A protein surface that mixes exposed hydrophobic side chains with charged ones poses a double problem: a binder must cover the nonpolar parts without stranding charges away from water. The largely helical site on this target, an HTH crp-type domain-containing protein, was such a surface, and the starting design was a 76-residue, three-helix minibinder. Nothing was measured in a laboratory; every structure and outcome was computed.

Target sequence: MEELQQITEFKTSPELVEKLQHNSVKKEYKAGEVILSENAYIRSIPIVIKGTLKVIRTEEDGREILLYYIKAGESCIMSFLGGLHNETSKVKAEVEENAEILFLPIEKVSLFIKEHPEWLDYIFRLYHKRFEELLEIINAIAFKKVDERMLTLLHKKAELLGNKTLHITHEQLANELGTARVVVSRLLKQLEEIGKVKLGRNKITLV

Starting binder sequence: DFYKFFKKAFKAAQKFLKIAEKNADSEEDEEAVKKARAILENAKKFLAFLKGNYDDDGVDLTDKFEKGYEKYEKEQ

The predicted pose of the binder on its target:
């Protein structure tokens, strides 16, 4: 299957690609179809060949939360754990765009971890993608209004001192803003990248 | 060394999640926090699964992944 060969970790492992093709069942789905129901027993995991899936979790209060989308070349990490522990699914997977899906038996997932380091690297890359999406989501919340408040505070200090170069540590600035030092350090780096400040040893220069 | 990278990313995500939980001030924010928590809970359980499967033989999970990764690099 040519689509599998295009996956970065599989490009030099025709043996793994052959095993995936041999051990998997391919199925086609239309948008709106459910390929994995919440509370269903997981016997296999989906690998998307074409199309797009959405992954949904129902919280304790009954509300549905869209966790993420899965596109061609990706698999569903949320279903992986349930299958490995002989548990029911904690998620629903629904087809967003007409899809071709390979279903790999869960026992082969575990076996391939032991036999093929590129398979495990693929799984880690899937998690890394989820982490990147997660960090994007929580950055907007974690850094709410702190950038505006930080710039206002820096300009106030510069005006009071009559100098655009401030001798202040990131920890001192964080304390004055009522936030964490890691938040200040990240925001200052972002401001430097867009040309609003210049950072030096124990100093911040307004541009 | 994907295993070390994965652990670093996981730790960073946990740190930022705690900050986001502190700053969440709307229903939309809280839903986003729930999404993030679900992903991190899954990742934590996957790490525990890997450790359990390989620690039965008394082999350090980190060492096993590094040897597999080195073989993968040589075949590139």
């Amino acid at each position: 299957m040519e689509e599998l060969q295009q996956i970065t970790e599989f490009k030099t492992s025709p043996e793994l690609v052959e095993k995936l093709q041999h051990n998997s069942v391919k199925k086609e789905y239309k948008a709106g179809e459910v390929i994995l129901s919440e509370n269903a027993y997981i016997r296999s995991i989906p690998i998307v060949i074409k199309g797009t899936l959405k992954v949904i979790r129902t919280e304790e209060d009954g509300r549905e939360i869209l966790l993420y989308y899965i596109k061609a070349g990706e698999s569903c990490i949320m279903s992986f754990l349930g299958g490995l522990h002989n548990e029911t699914s904690k998620v629903k997977a629904e087809v967003e765009e007409n899809a071709e899906i390979l279903f790999l038996p869960i026992e082969k997932v575990s076996l391939f971890i032991k036999e093929h380091p590129e398979w495990l690297d693929y799984i880690f890359r899937l998690y890394h993608k989820r982490f990147e999406e997660l960090l994007e989501i929580i950055n907007a919340i974690a850094f709410k209004k702190v950038d505006e408040r930080m710039l206002t505070l820096l300009h106030k200090k510069a005006e009071l001192l009559g100098n655009k170069t401030l001798h202040i540590t990131h920890e001192q600035l964080a304390n004055e803003l009522g936030t964490a030092r890691v938040v200040v350090s990240r925001l200052l780096k972002q401001l430097e990248e867009i040309g609003k400040v210049k950072l030096g040893r124990n100093k911040i220069t307004l541009v | 060394d994907f295993y070390k990278f994965f652990k670093k990313a996981f730790k960073a995500a946990q740190k930022f999640l705690k900050i986001a939980e502190k700053n969440a001030d709307s229903e939309e924010d809280e839903e986003a926090v729930k999404k993030a928590r679900a992903i991190l809970e899954n990742a934590k359980k996957f790490l525990a699964f890997l450790k359990g499967n390989y620690d039965d033989d008394g082999v350090d999970l980190t060492d096993k992944f590094e040897k597999g990764y080195e073989k993968y690099e040589k075949e590139q």

Each variant was compared with its parent, the best design up to that point. The first carried K to E at position 34, N to G at 42, A to G at 43 and K to N at 64, and the predicted effect on affinity was beneficial. Binder E34 escaped a like charge at target R63 but met another at E59. The glycines gave up packing near target Y127 and may have let the second helix settle differently, while binder N64 reached target F124 and H128 in a shifted pose. No mutation could be credited alone, and all four were carried forward.

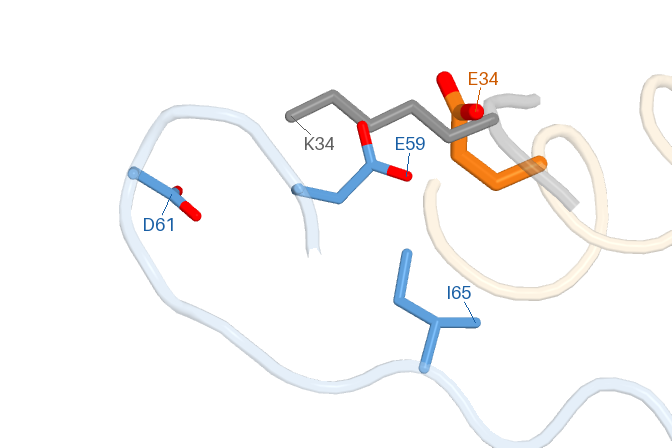
K to E at position 34 is shown with target E59, D61 and I65, the old side chain in gray, the new in orange and target residues in blue. Only one of the repeated predictions is pictured each time, with dashes for its possible hydrogen bonds; the description keeps to bonds found in a majority of the models.

The modeled complex suggested that F to K at position 16 loosened binding. The phenylalanine, in the first helix, had rested against target I138 and F143. Lysine kept only I138, and its charge probably suited this nonpolar patch poorly. The parent was retained.

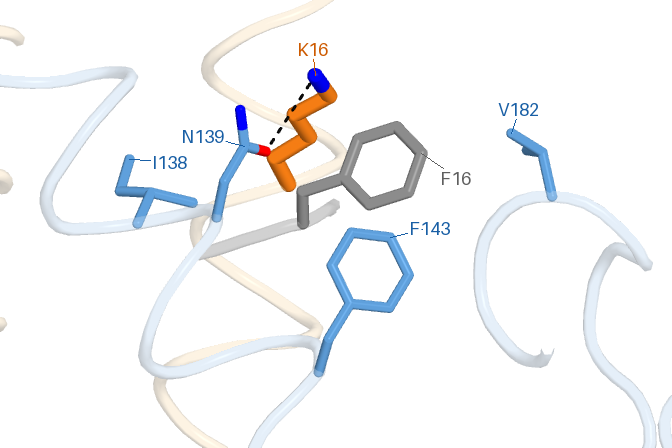
F to K at position 16 is shown with target I138, N139, F143 and V182.

Four mutations were made next: N to M at position 23, D to W at 29, I to V at 39 and G to V at 42. The predicted outcome was a steep decline, with no reliable placement of the binder. Methionine could not have reproduced the hydrogen bonds from binder N23 to target R149 and the A142 backbone, one possible cause among several.

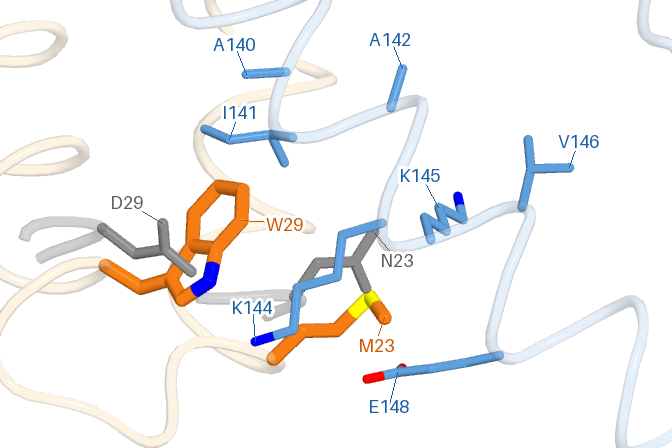
N to M at position 23 and D to W at 29 appear near target I141, A142 and K145.

The binder was changed by A to I at position 36 and Q to Y at 76, and severe impairment followed in the model. The isoleucine added target L134 and I138 to its I137 contact, but the pose moved, perhaps to accommodate its bulk. The binder's terminal residue lost its hold on target F143 and R186.

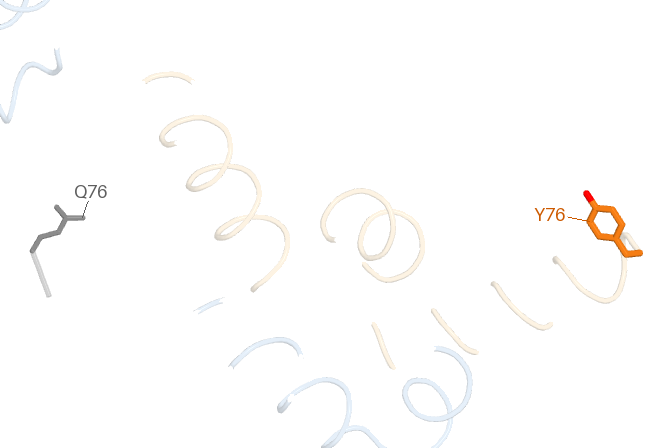
Q to Y at position 76 is shown with the old binder laid onto the new pose.

Judged by the prediction, F to Y at positions 10 and 49, F to D at 65 and Q to N at 76 together made little difference to binding. Binder positions 10 and 65 left target Y127 and F131, but the pose shifted and binder F6 and A9 took up those contacts, possibly compensating. The parent stayed.

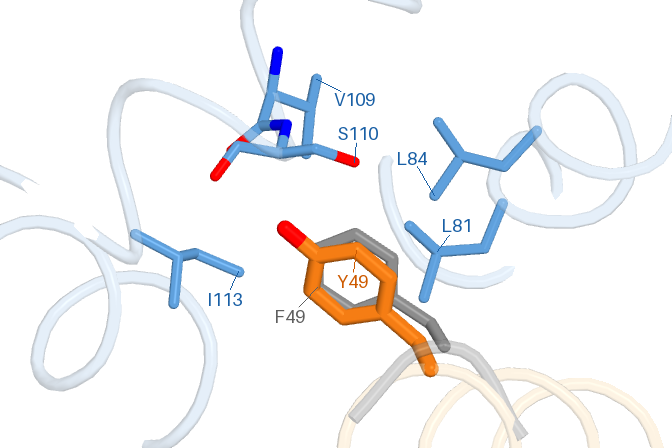
F to Y at position 49 is shown among target L81, L84, S110 and I113.

The expected effect on affinity of F to M at position 16 with I to D at 39 was strongly detrimental. Methionine preserved the contacts with target I138 and F143. Binder I39 had lain against target Y127, R130 and L134, whereas aspartate kept only L134 in an altered pose. Burying a carboxylate is costly, making it the likelier cause.

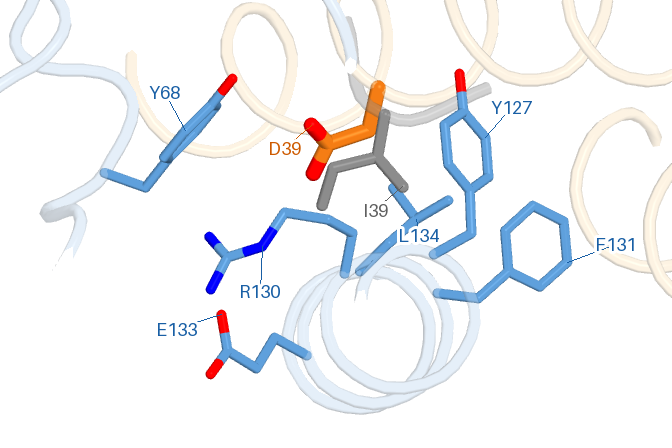
I to D at position 39 is shown among target Y127, R130 and L134.

Modeling suggested that D to F at position 29, K to D at 35, I to K at 39 and K to G at 67 greatly loosened binding. No dependable pose emerged. In the parent, binder K35 formed a salt bridge with target E133, so reversing its charge plausibly replaced attraction with repulsion.

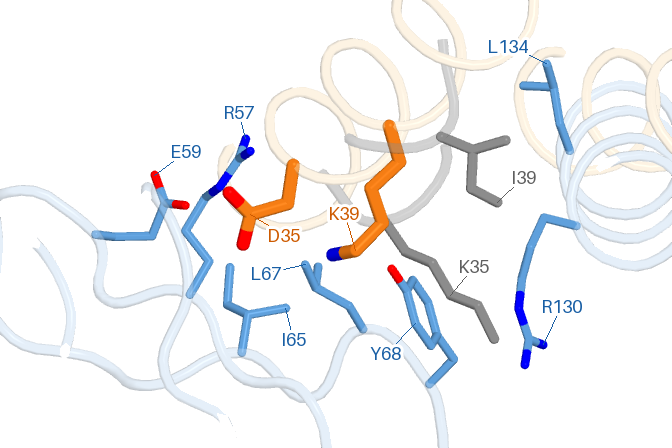
I to K at position 39 and K to D at 35 are laid onto the parent's pose near target L67, Y68, R130 and L134.

Another variant combined A to R at position 20, E to R at 27, A to G at 32 and F to M at 46. The computed outcome was a sharp decline, and the binder's placement was too uncertain to explain it. Binder A20 had fitted against target I141 and A142, where arginine may have lacked room, and binder F46 had covered target L81 and I123.

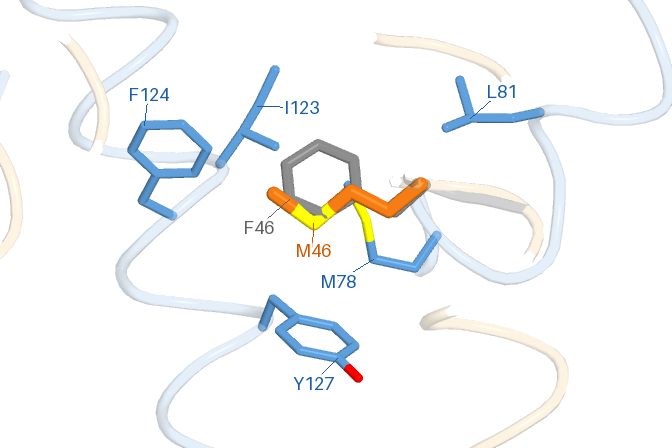
F to M at position 46 appears with target L81, I123, F124 and Y127.

The binder was altered by A to Y at position 20, K to Y at 35, I to H at 39 and Y to S at 54. Predicted binding was badly impaired, again without a trustworthy pose. The mutations removed the lysine paired with target E133 and the ring lying on target I113 and L120, but their separate costs were unknown.

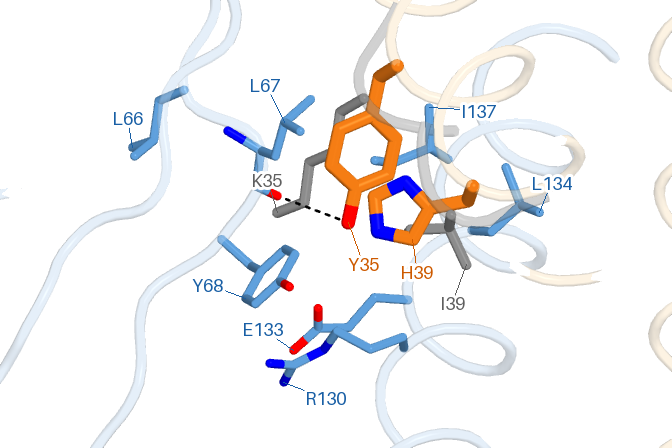
I to H at position 39 and K to Y at 35 appear with target L67, E133, L134 and I137.

By the model's account, F to Y at position 16 with Y to F at 72 was a gain for binding. Binder Y16 kept a ring against target I138 and F143, while binder F72 held target L135 and I138 but lost F143. Elsewhere, binder L50 met target F124. These modest differences did not clearly explain the gain, and both mutations passed into the new parent.

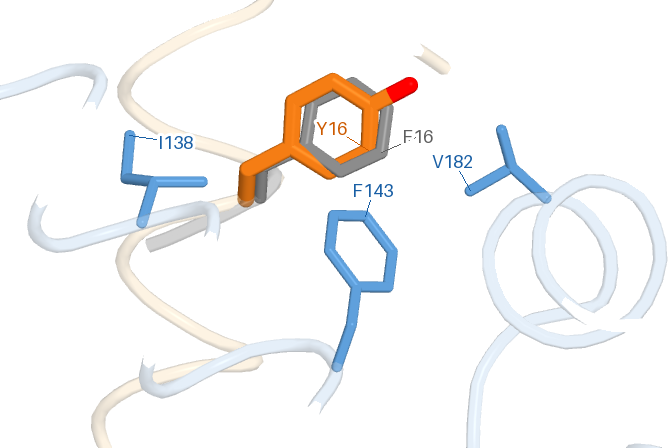
F to Y at position 16 is shown beside target I138, F143 and V182.

The predicted effect of Y to L at position 16 with E to K at 41 was detrimental. Leucine, like lysine earlier, failed to reach target F143, and the charge reversal broke the salt bridge from binder E41 to target R57. Either loss could have mattered.

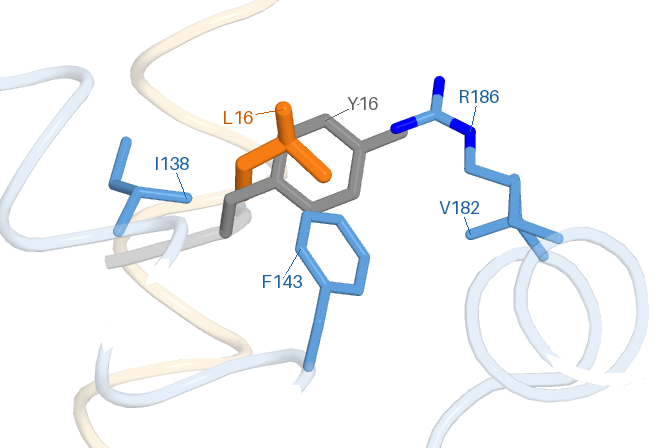
Y to L at position 16 is shown beside target I138, F143, V182 and R186.

The modeled complex indicated that G to N at position 42, restoring the starting residue, weakened binding. Asparagine touched target M78 and hydrogen-bonded to Y127, both of which glycine had only grazed. However, the backbone of binder I39 lost its own bond to that tyrosine, suggesting that the added side chain disrupted a better arrangement.

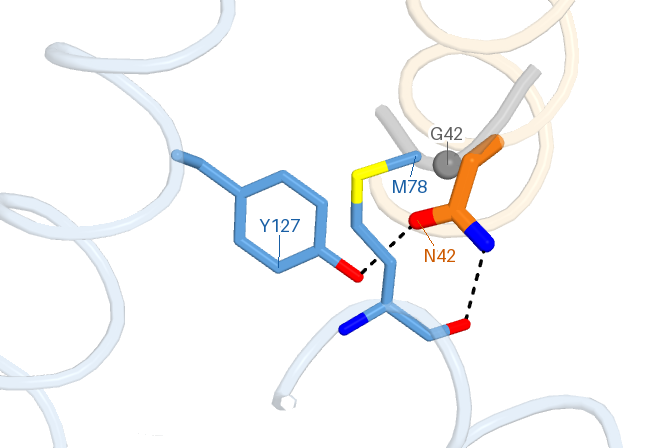
G to N at position 42 is shown with target M78 and Y127.

Two mutations were then made, I to L at position 39 and L to H at 50, and the outcome was a decline in predicted binding. Leucine traded target Y127 for Y68 and E133, although the backbone of binder G43 picked up a bond to target Y127. Histidine kept target F124 but lost L120. Altered branching or added polarity may have been responsible.

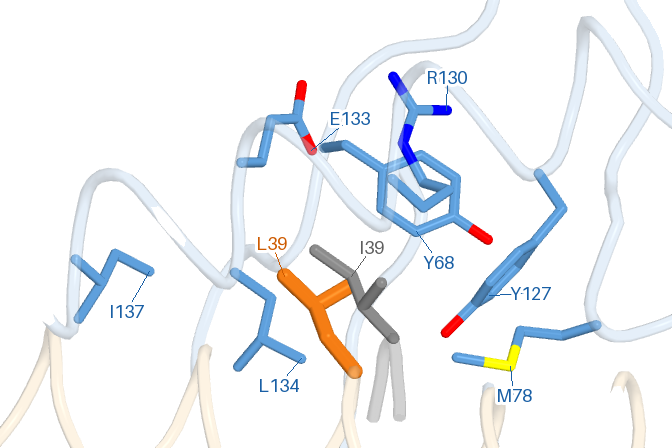
I to L at position 39 is shown among target Y68, Y127, E133 and L134.

The binder was changed by A to K at position 12 alone, and a large enhancement of predicted binding followed. Neither residue made a lasting contact with the target. Nearby, binder F6 gained target Y127 and F131, and binder A13 also reached target F131, while binder F46 and F49 lost some packing. The effect was presumably indirect, perhaps through the seating of the first helix. This variant became the parent.

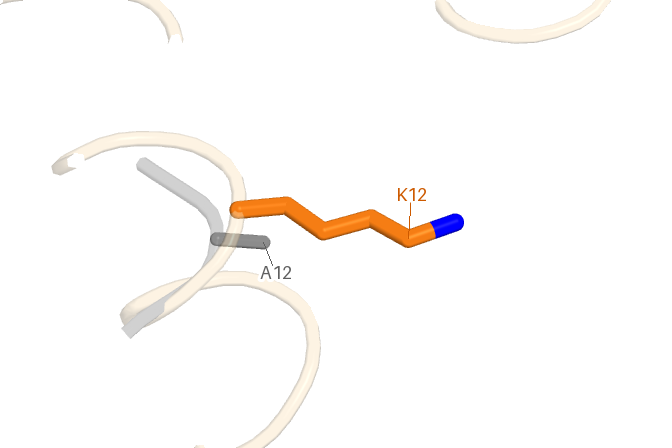
A to K at position 12 is shown with no target residue close enough to draw.

The computed effect on affinity of F to M at position 2 with K to E at 74 was strongly detrimental. Methionine lost the phenylalanine's contact with target F124, and binder F10 replaced F6 against target Y127 and F131. Position 74 stayed off the interface, but the result at position 12 cautioned against dismissing it.

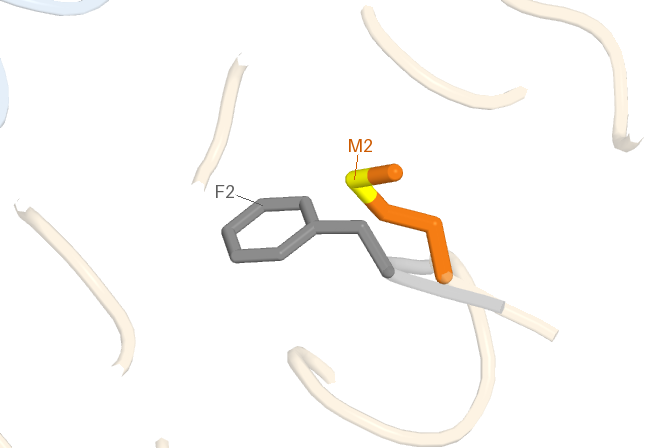
F to M at position 2 is shown with the old binder laid onto the new pose.

The model suggested that A to M at position 9, A to S at 13, I to V at 19 and G to P at 43 loosened binding greatly. The pose moved, and the valine exchanged target A180 for V183. Proline contacted target Y127 and F131 but lacked the glycine's backbone hydrogen bond to that tyrosine. Having no amide hydrogen, it may also have distorted the second helix.

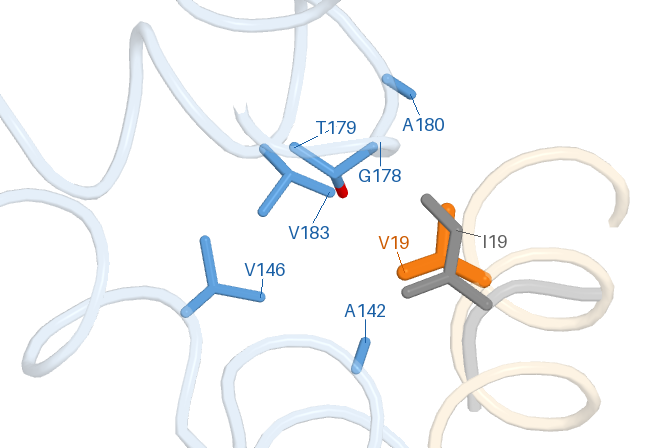
I to V at position 19 is shown near target A142, A180 and V183.

A further variant carried G to D at position 58, N to E at 64, F to L at 65 and F to Y at 72. The predicted outcome was a large decline. Binder position 65 lost target F124, H128 and F131, and position 72 lost target I138 and F143 while merely brushing L135. Weaker packing of the third helix was a plausible cause, although an earlier parent had tolerated losing F65 alongside other mutations.

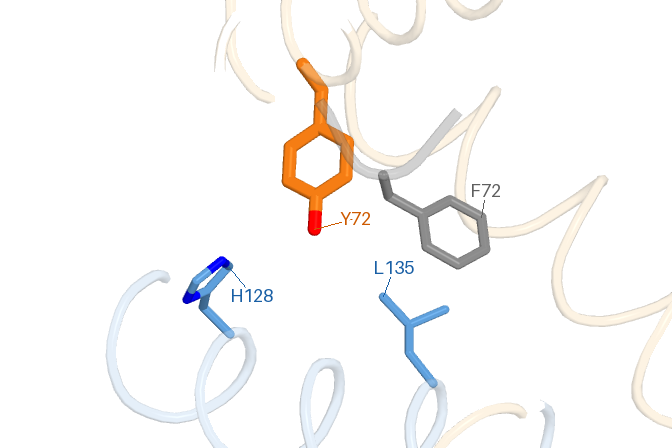
F to Y at position 72 appears with target H128 and L135, the old binder laid onto the new pose.

The best design overall was the variant that introduced K12, which also inherited Y16, E34, G42, G43, N64 and F72. It was predicted to bind far better than the starting design, through a confidently modeled interface.

Final binder sequence: DFYKFFKKAFKKAQKYLKIAEKNADSEEDEEAVEKARAILEGGKKFLAFLKGNYDDDGVDLTDNFEKGYEKFEKEQ

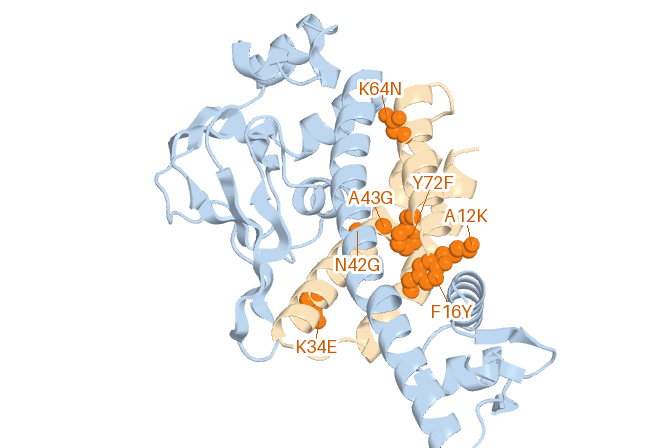
The final complex is shown with the target in pale blue, the binder in pale orange and side chains that differ from the start as orange spheres.

Taken together, the predictions favored aromatic cover for the target's hydrophobic helical surface. Binder F2, F6, F46 and F65 covered the patch formed by target F124, Y127 and F131, while binder Y16 and F72 met target I138 and F143. In the second helix, the favored design had isoleucine at position 39 and glycines at 42 and 43, close to target Y127. Binder K35 and E41 supplied complementary charges for target E133 and R57, and lysine was preferred to alanine at position 12 despite lying outside the interface.

The predictions disfavored variants with charged or polar residues at binder position 39, asparagine at 42, proline at 43, bulky residues at 20 or 36, reversed charges at 35 or 41, or a side chain at 16 that missed target F143. Only positions 12, 16 and 42 were tested by single mutations, so the other preferences remained inferences from combined changes.